The site considered here, on a GCN5-related N-acetyltransferase from Bacteroidota, poses a problem of mixed chemistry. Aromatic and aliphatic side chains lie among acidic loop residues and polar strands, so a binder must cover greasy surface without burying polar groups that lack a partner. All structures and binding outcomes below are computed predictions, not experimental measurements.

Target sequence: MKTTRQEEHPKLQNEHVLLVPLQLADADSYFNLYLALDALNIYEEAAILPKETKCDFTGRIASLCTYIWTIRLAGDPDRIIGDCALHHWNKTKHEIEIGGALFPVYWGRGIMSHAFQLVMKFAAMTLEIKTIVGSTQANNVNAQRMAHKLGFNIAYADGKNTILKLNVSKSI

Starting binder, 75 residues: GLSVIEQFRERAEQVVRDARENHDYEGAKEELKAIYREFNRADFPASDEEKEDFRVEIYALLFEVSFFFGAFADA

Predicted starting complex, target first:
């Protein structure tokens, strides 16, 4: 028997973080996250396109993802502080990629690690996947350290990119 | 045949498809920048609107590659 919740985009939660599916109602807060990231040149490339509205931006990012959640602290559930996404689901290879971002003031506190744990468990339990993939710059030591603690291993590295993979073991 | 803009679009989209398959997003970013520079130097008939629409498409692809690449860089 199939429940409608198993096919939906659910909230995810642990004692540290609350992940809520990105909605168009979040557009103001979500746009402000990427305004802040763009202002700091975090990605070199601007996230927000010329003259793009808050709603158009939010819709575009959602369209790039299989699933995307906003991140909130468990003790402050109304404040969006980042996002976490599963994207580029390769059903033939049984792979999916994971990523996310935080407002800079929240960096270095383990918050993204807590979010990744929830999303990785969701992916393992609900999707037909064998592998979760993360990609980062070769010099991003912090991302690689976090990924290693989460069980990822280096699959490929070439001085520009480090590709990290986690083999998923389905319990059921 | 494909128009000049459609040829540029296909090249850019193929770069992103290959990046997803090979997980080489930094290389993809450099290739997209090269395509953008080549497009801006090219002389061919097309409206200003068509050309600007393609530039915006390239900006979106550049961010897409960056969004996938290093998105959890500071956890």
């Amino acid at each position: 028997m199939k429940t409608t919740r198993q096919e939906e985009h659910p909230k995810l939660q642990n004692e540290h973080v609350l992940l809520v599916p990105l909605q168009l109602a979040d557009a103001d807060s979500y746009f402000n996250l990427y305004l802040a990231l763009d202002a700091l040149n975090i990605y070199e490339e601007a996230a927000i396109l010329p003259k793009e509205t808050k709603c158009d931006f939010t819709g575009r990012i959602a369209s790039l993802c299989t699933y995307i959640w906003t991140i909130r602290l468990a003790g402050d559930p109304d404040r969006i502080i980042g996002d976490c996404a599963l994207h580029h689901w390769n059903k033939t290879k049984h792979e999916i990629e994971i990523g996310g971002a935080l407002f800079p003031v929240y960096w270095g506190r383990g918050i993204m690690s807590h979010a990744f744990q929830l999303v990785m468990k969701f992916a393992a339990m609900t999707l037909e996947i064998k592998t979760i993939v993360g990609s980062t710059q070769a010099n991003n030591v912090n991302a690689q350290r976090m990924a290693h603690k989460l069980g990822f291993n280096i699959a490929y590295a070439d001085g520009k990119n480090t590709i990290l993979k986690l083999n998923v073991s389905k319990s059921i | 045949g494909l128009s000049v803009i459609e040829q540029f679009r296909e090249r850019a989209e193929q770069v992103v498809r290959d990046a997803r398959e090979n997980h080489d997003y930094e290389g993809a970013k450099e290739e997209l920048k090269a395509i953008y520079r080549e497009f801006n130097r090219a002389d061919f008939p097309a409206s200003d609107e068509e050309k600007e629409d393609f530039r915006v498409e390239i900006y979106a692809l550049l961010f897409e590659v960056s969004f996938f690449f290093g998105a959890f860089a500071d956890a």

The binder has three helices and a C-terminal tail. Each round mutates the working design, meaning the best so far, and is compared with it. Mutations always refer to the binder.

## Round 1: positions 23 and 74

H23→R/D74→P is a predicted gain for binding. Binder H23 rests against target E97, V133 and I163. Arginine keeps that packing and forms salt bridges with target E95 and E97, though it also approaches target K165. In the tail, proline trades the aspartate's contact with target W107 for M112 and M146. Both changes plausibly suit their surroundings, a cation beside acids and a nonpolar ring beside methionines, and both enter the working design.

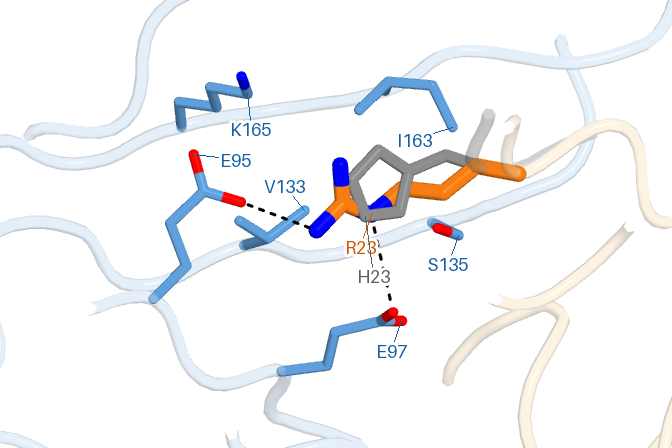
H23→R near target E95, E97 and K165, with the old side chain gray, the new one orange and target residues blue. Only one of the repeated predictions is pictured each time, with dashes for its possible hydrogen bonds; the description keeps to bonds found in a majority of the models.

## Round 2: positions 2, 26, 56 and 73

Computationally, the binder carrying L2→P/E26→R/V56→G/A73→E binds far less favorably than the working design. No reliable complex emerges, so only the former contacts can be read. Binder E26 lay against target K160, which could repel an arginine, and V56 covered target L49 and P50, which glycine cannot do. Binder A73 only grazed target W107, and L2 had no stable contact. The cause is unresolved, and all four are discarded.

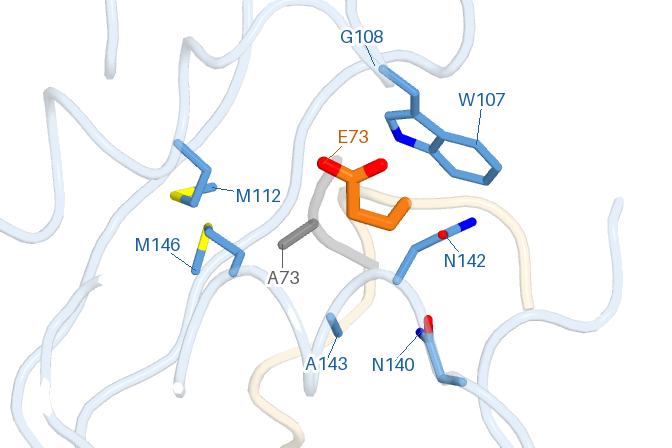
A73→E among target W107, N140, N142 and M146.

## Round 3: positions 25, 71, 72 and 75

The predicted verdict on Y25→F/A71→E/F72→W/A75→L is much weaker binding. Removing the hydroxyl of binder Y25 removes its hydrogen bond to target E97. Tryptophan at 72 loses the backbone bond that phenylalanine made to target G100, and glutamate at 71 finds no firm partner. Leucine at 75 does pack against target A143 and M146, but binder D24 and E26 lose their bonds to target N161. The tail may fit bulkier residues poorly here, and the set is dropped.

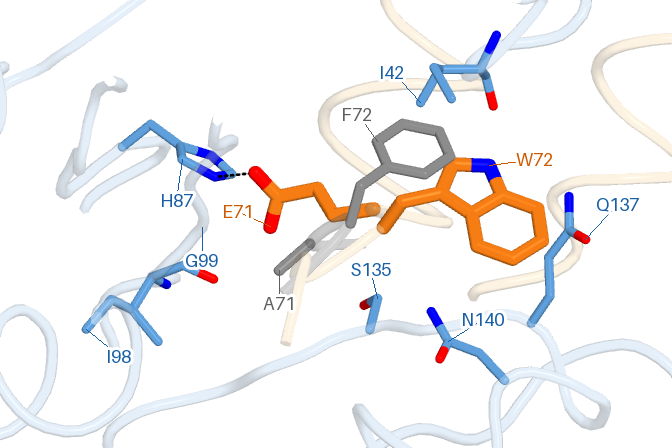
F72→W and A71→E near target I98, G99, S135 and Q137.

## Round 4: positions 68 and 69

Following F68→A/F69→Q, binding is predicted to be enhanced. Alanine gives up most of the packing of binder F68 on target L64, H87 and H88. Glutamine replaces a ring lying against polar target T136, Q137 and N161, and it hydrogen-bonds to N161 while its backbone pairs with that of T136. An amide probably suits this surface better than a phenyl group. The pair is carried forward.

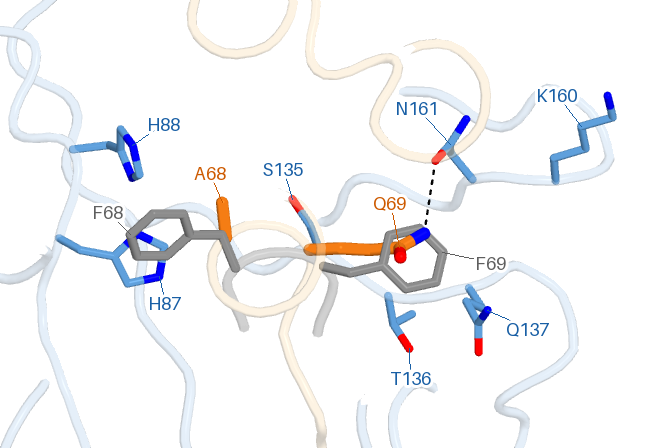
F69→Q and F68→A beside target H87, H88, T136 and N161.

## Round 5: positions 39 and 75

With F39→Y/A75→S, binding is expected to stay level. Binder position 39 makes no lasting target contact with either ring. Serine at 75 turns packing on target N142 into a hydrogen bond, while binder P74 loses contact with target L102. A bond at a mobile chain end may be worth little, and neither mutation is kept.

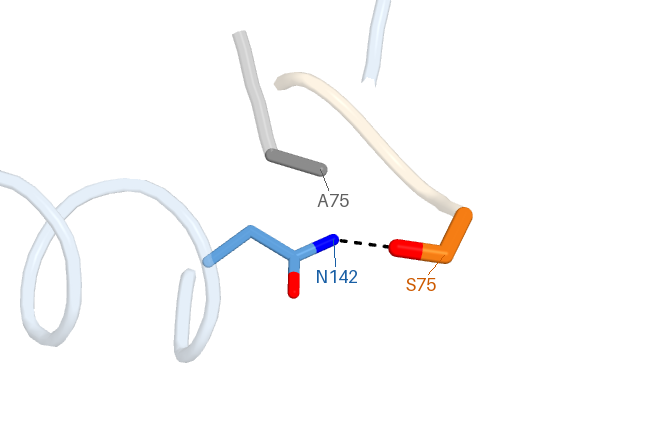
A75→S beside target N142, with the old binder laid onto the new pose.

## Round 6: positions 70 and 73

After G70→N/A73→S, modelled binding is essentially unchanged. Asparagine packs on target Y43, which glycine only brushed, and serine remains in loose contact around target G100. Binder F67 meanwhile leaves target L64, perhaps offsetting the new packing. The working design stands.

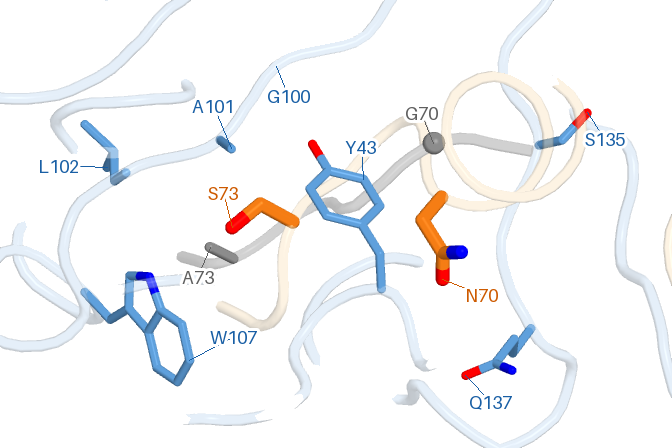
A73→S and G70→N near target Y43, G100 and A101.

## Round 7: positions 21 and 75

E21→D/A75→M is predicted to be neutral for binding. Either acid at binder position 21 only skims target K93. Methionine leaves target N142 to pack on M146 and make a backbone bond with G108, while binder P74 loses target L102. The tail seems to exchange one arrangement for an equivalent one, and the pair is set aside.

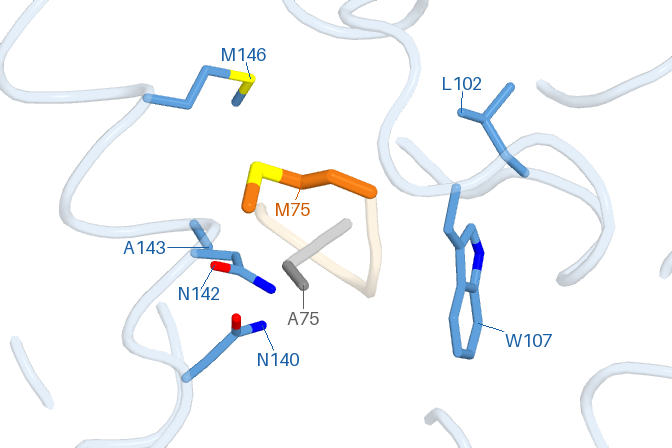
A75→M near target W107, N142 and M146, with the old binder laid onto the new pose.

## Round 8: positions 68 and 73

In the calculation, the binder carrying A68→F/A73→I binds comparably to the working design. The restored ring packs again on target L64, H87 and H88. Isoleucine packs on target W107, N142 and A143, with backbone bonds to N140 and N142. These added contacts bring no evident benefit and are not retained. The tolerance of phenylalanine at 68 hints that the gain in round 4 owes more to binder Q69.

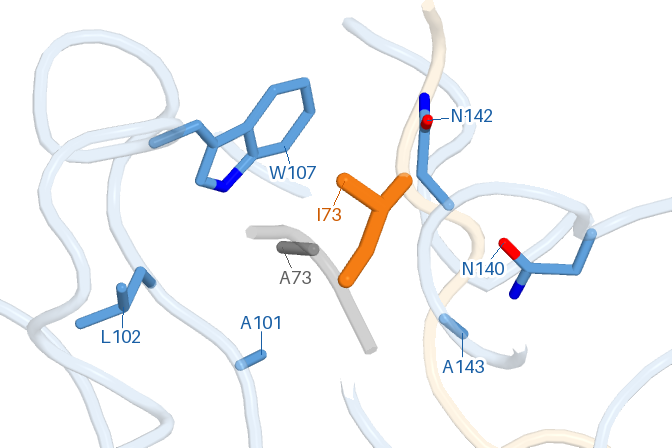
A73→I among target W107, N140, N142 and A143.

## Round 9: positions 21, 30, 64 and 71

For E21→K/E30→F/E64→R/A71→V, the computed verdict is weaker binding. Phenylalanine abolishes the salt bridge between binder E30 and target K160, and lysine at 21 loses a faint contact with target N90 and K93. Arginine at 64 still packs on target L64, while valine at 71 adds target I42 to the existing contact with Y43. Removing acids near target lysines is a plausible cause, though it is not isolated. All four are rejected.

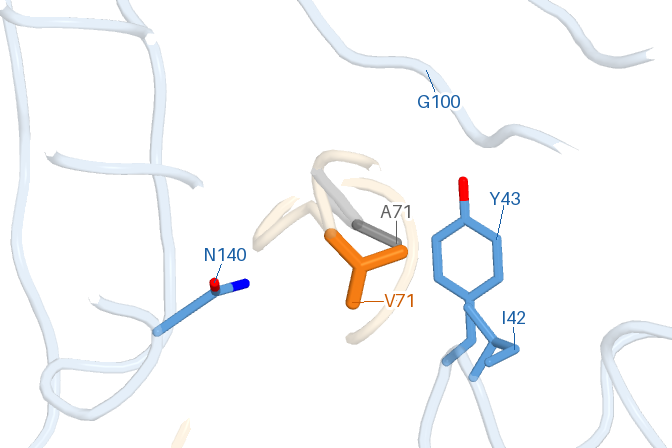
A71→V near target I42, Y43 and G100.

## Round 10: positions 56, 64, 66 and 70

Following V56→I/E64→R/S66→P/G70→S, predicted binding is sharply reduced. The complex cannot be placed with confidence. Binder S66 had packed on target Y43 and E45 and hydrogen-bonded to the Y43 backbone. Proline lacks that hydroxyl and tends to break helices, making it the likeliest culprit, although the other three may contribute. None is kept.

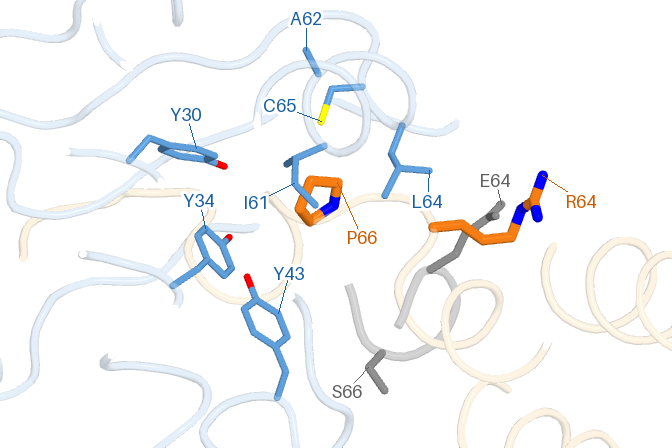
S66→P and E64→R near target Y34, Y43 and L64, with the variant laid onto the earlier design's pose.

## Round 11: positions 60 and 69

With A60→M/Q69→N, binding is expected to decrease. Methionine keeps the contact with target L49 and extends to target R60. Asparagine, a methylene shorter than glutamine, bonds to target S135 and the T136 backbone but no longer to N161. Reach may therefore matter at binder position 69, though the methionine could share the blame. The pair is dropped.

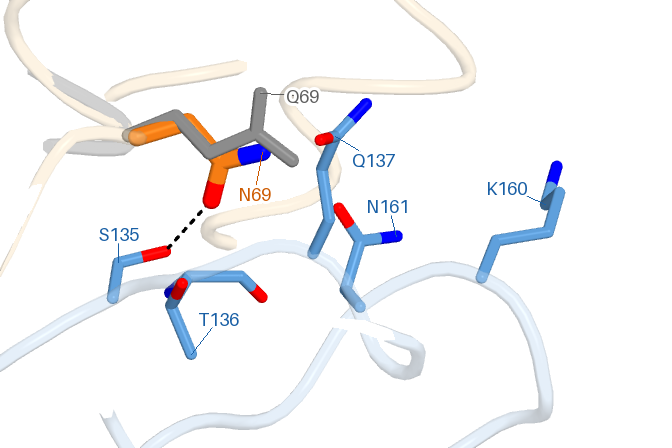
Q69→N beside target S135, T136 and N161.

## Round 12: positions 67, 70, 71 and 75

After F67→R/G70→N/A71→G/A75→S, modelled binding is improved. Arginine keeps contact with target Y43 but gives up the ring's packing on I61, L64 and C65. Glycine at 71 forms backbone hydrogen bonds with target G100 and S135, and the backbones of binder Q69 and F72 now also bond to S135. Binder N70 packs on target Y43 and Q137, while S75 bonds to the target G108 backbone and touches M112.

Glycine's small size and flexibility plausibly let the tail settle against the target's strands. G70→N and A75→S each belonged to a neutral pair earlier, which points toward positions 67 and 71 without separating them. All four join the working design.

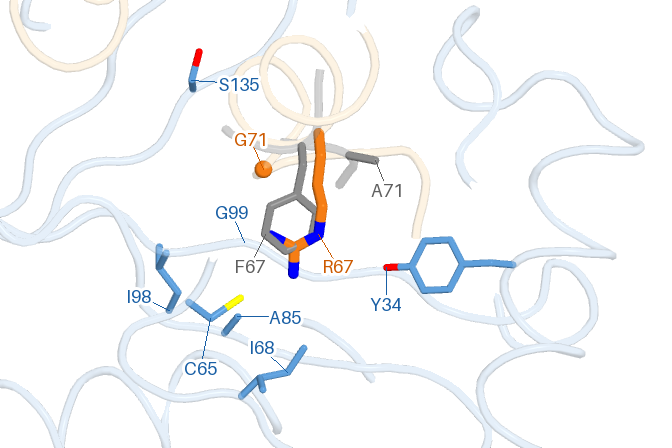
F67→R and A71→G near target Y34, C65, G99 and S135.

## Round 13: positions 26 and 68

E26→D/A68→S is neutral for predicted binding. Serine hydrogen-bonds to target H88 and E97, and aspartate bonds to target N161. However, binder Y25 loses its bond to that same E97, and binder D24 its bond to N161. The target's groups appear simply to change partners, and the mutations are not adopted.

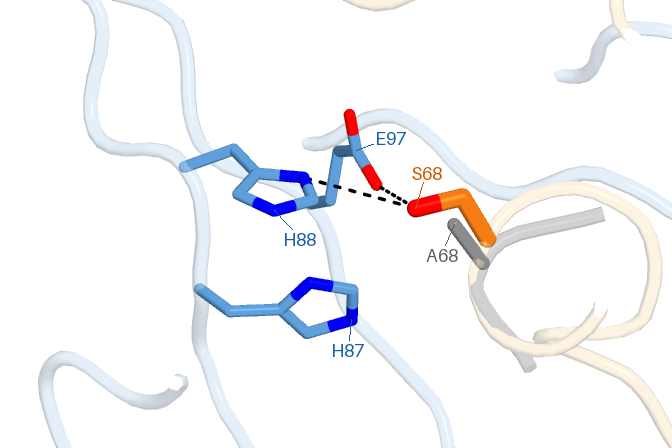
A68→S beside target H87, H88 and E97.

## Round 14: positions 30 and 69

Computationally, the binder carrying E30→K/Q69→D binds less favorably than the working design. Charge reversal at 30 removes the salt bridge with target K160. Aspartate at 69, shorter than glutamine and unable to donate a side-chain hydrogen bond, loses the bonds to target S135, T136 and N161. Either could explain the decline, in line with rounds 9 and 11, and both are rejected.

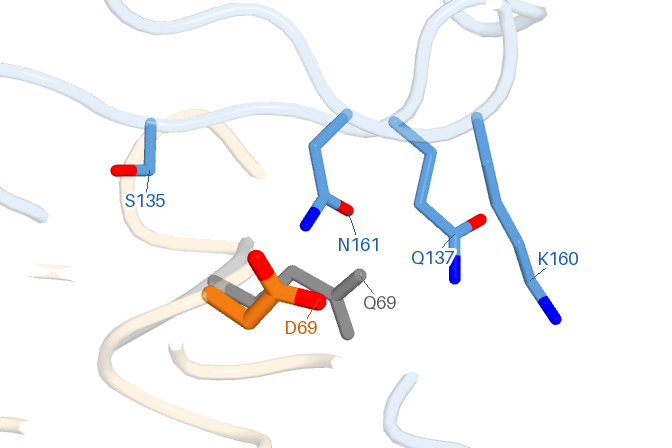
Q69→D near target S135, Q137 and N161.

## Round 15: positions 59 and 63

The modelled verdict on Y59→L/F63→W is poorer binding. Leucine still touches target P50, and tryptophan meets the same target residues as phenylalanine: Y34, Y43, A46, A47 and I61. These local contacts do not explain the result. Farther away, binder D24 and Y25 lose their bonds to target N161 and E97, so the larger ring may shift the whole binder. The working design is unchanged.

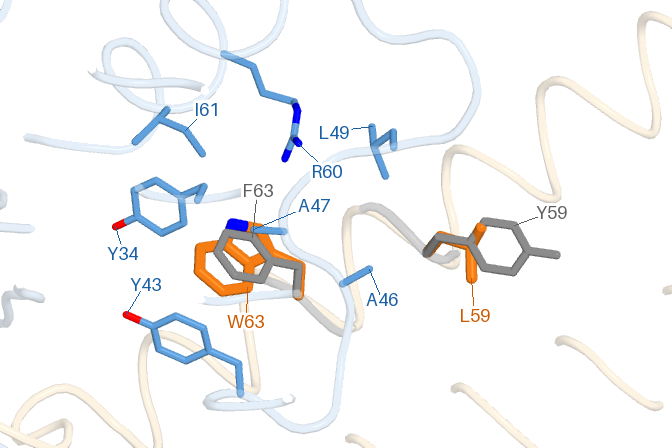
F63→W and Y59→L near target Y34, Y43, A46, A47 and I61.

## Round 16: positions 7, 26, 37 and 56

Following Q7→G/E26→A/R37→D/V56→N, predicted binding is about the same. Binder positions 7 and 37 have no persistent target contact. Alanine at 26 preserves both the packing on target K160 and the backbone bond to N161, suggesting that the carboxylate is dispensable. Asparagine at 56 loosens contact with target L49 and P50 at no apparent cost. The set is not carried forward.

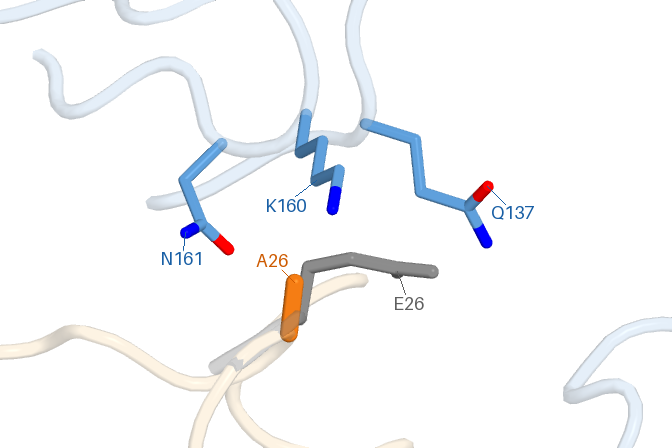
E26→A beside target Q137, K160 and N161.

## Round 17: positions 60 and 70

With A60→E/N70→L, binding is expected to fall steeply. No dependable arrangement of the complex is found. Glutamate would put a charge where binder A60 touches nonpolar target L49, and leucine would replace an amide lying against target Y43 and Q137. Either mismatch could be responsible, and both mutations are discarded.

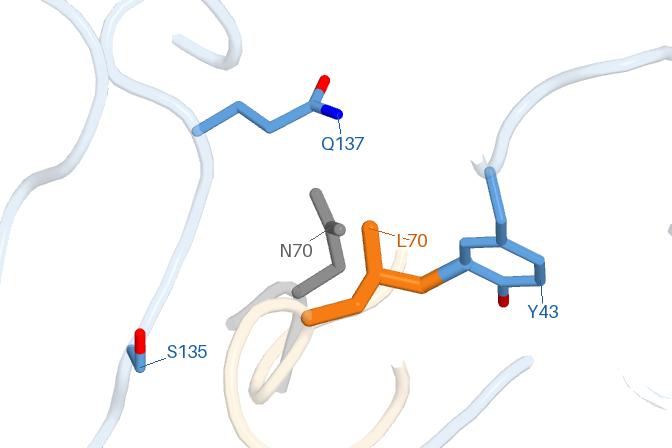
N70→L near target Y43, S135 and Q137.

## Round 18: positions 66 and 67

After S66→E/R67→Q, computed binding is reduced. Glutamate exchanges the serine's bond to the target Y43 backbone for one to the E44 backbone, but brings its charge close to that acidic residue. Glutamine loses the arginine's packing on target Y43 and only brushes Y34 and I61. Repulsion and looser packing are both reasonable explanations, and the pair is not kept.

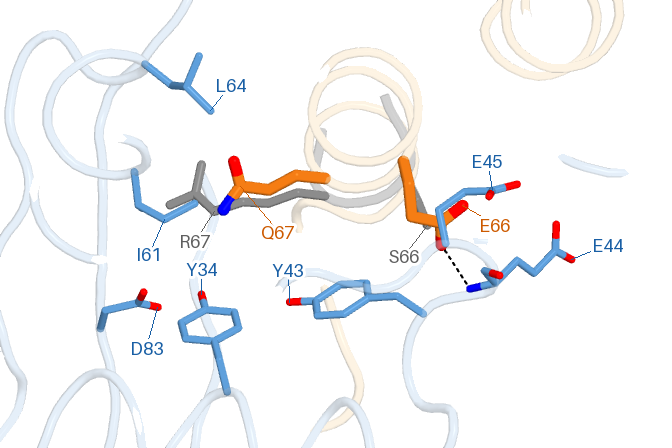
S66→E and R67→Q near target Y34, Y43, E44 and E45.

## The resulting design

The best design is that of round 12, carrying H23→R/F67→R/F68→A/F69→Q/G70→N/A71→G/D74→P/A75→S. It is predicted to bind far better than the starting binder, with a confidently modelled interface.

Final sequence: GLSVIEQFRERAEQVVRDARENRDYEGAKEELKAIYREFNRADFPASDEEKEDFRVEIYALLFEVSRAQNGFAPS

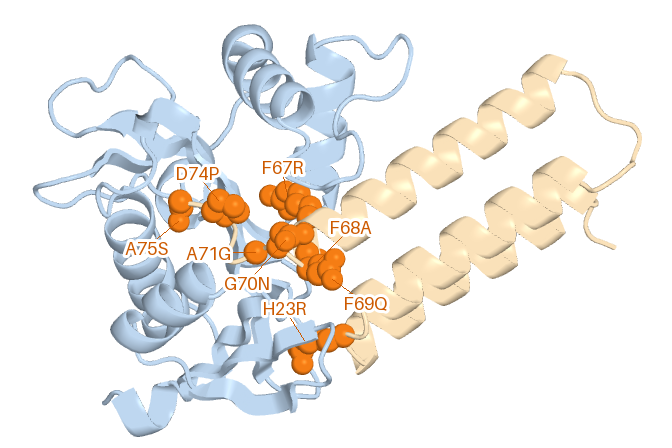
The whole final complex, with the target pale blue, the binder pale orange and side chains that differ from the start as orange spheres.

## What the target asks of a binder

The predictions favor two aromatic anchors: binder F63 against target Y34, Y43 and I61, and binder F72 among target I98, F116, M146, F152 and L164. Between them, they favor a small hydroxyl at 66 for the target Y43 backbone, glutamine at 69 to reach target N161, and glycine at 71 for close backbone pairing with target G100 and S135. Binder R67 and N70 pack on target Y43, and P74 on target W107. Around this core, the preferred polar partners are binder R23 for target E95 and E97, binder Y25 for target E97, and binder E30 for target K160. Binder positions 68, 73 and 75 accept several side chains with little predicted change.

The models disfavor variants with tryptophan at either anchor, a larger residue at 71, a shorter one at 69, proline or an acid at 66, an acid at 60, or no acid at 30. Because every mutation was tested alongside others, these preferences remain inferences. Taken together, they suggest that matching polar groups and fitting the backbone count for more at this site than adding hydrophobic bulk.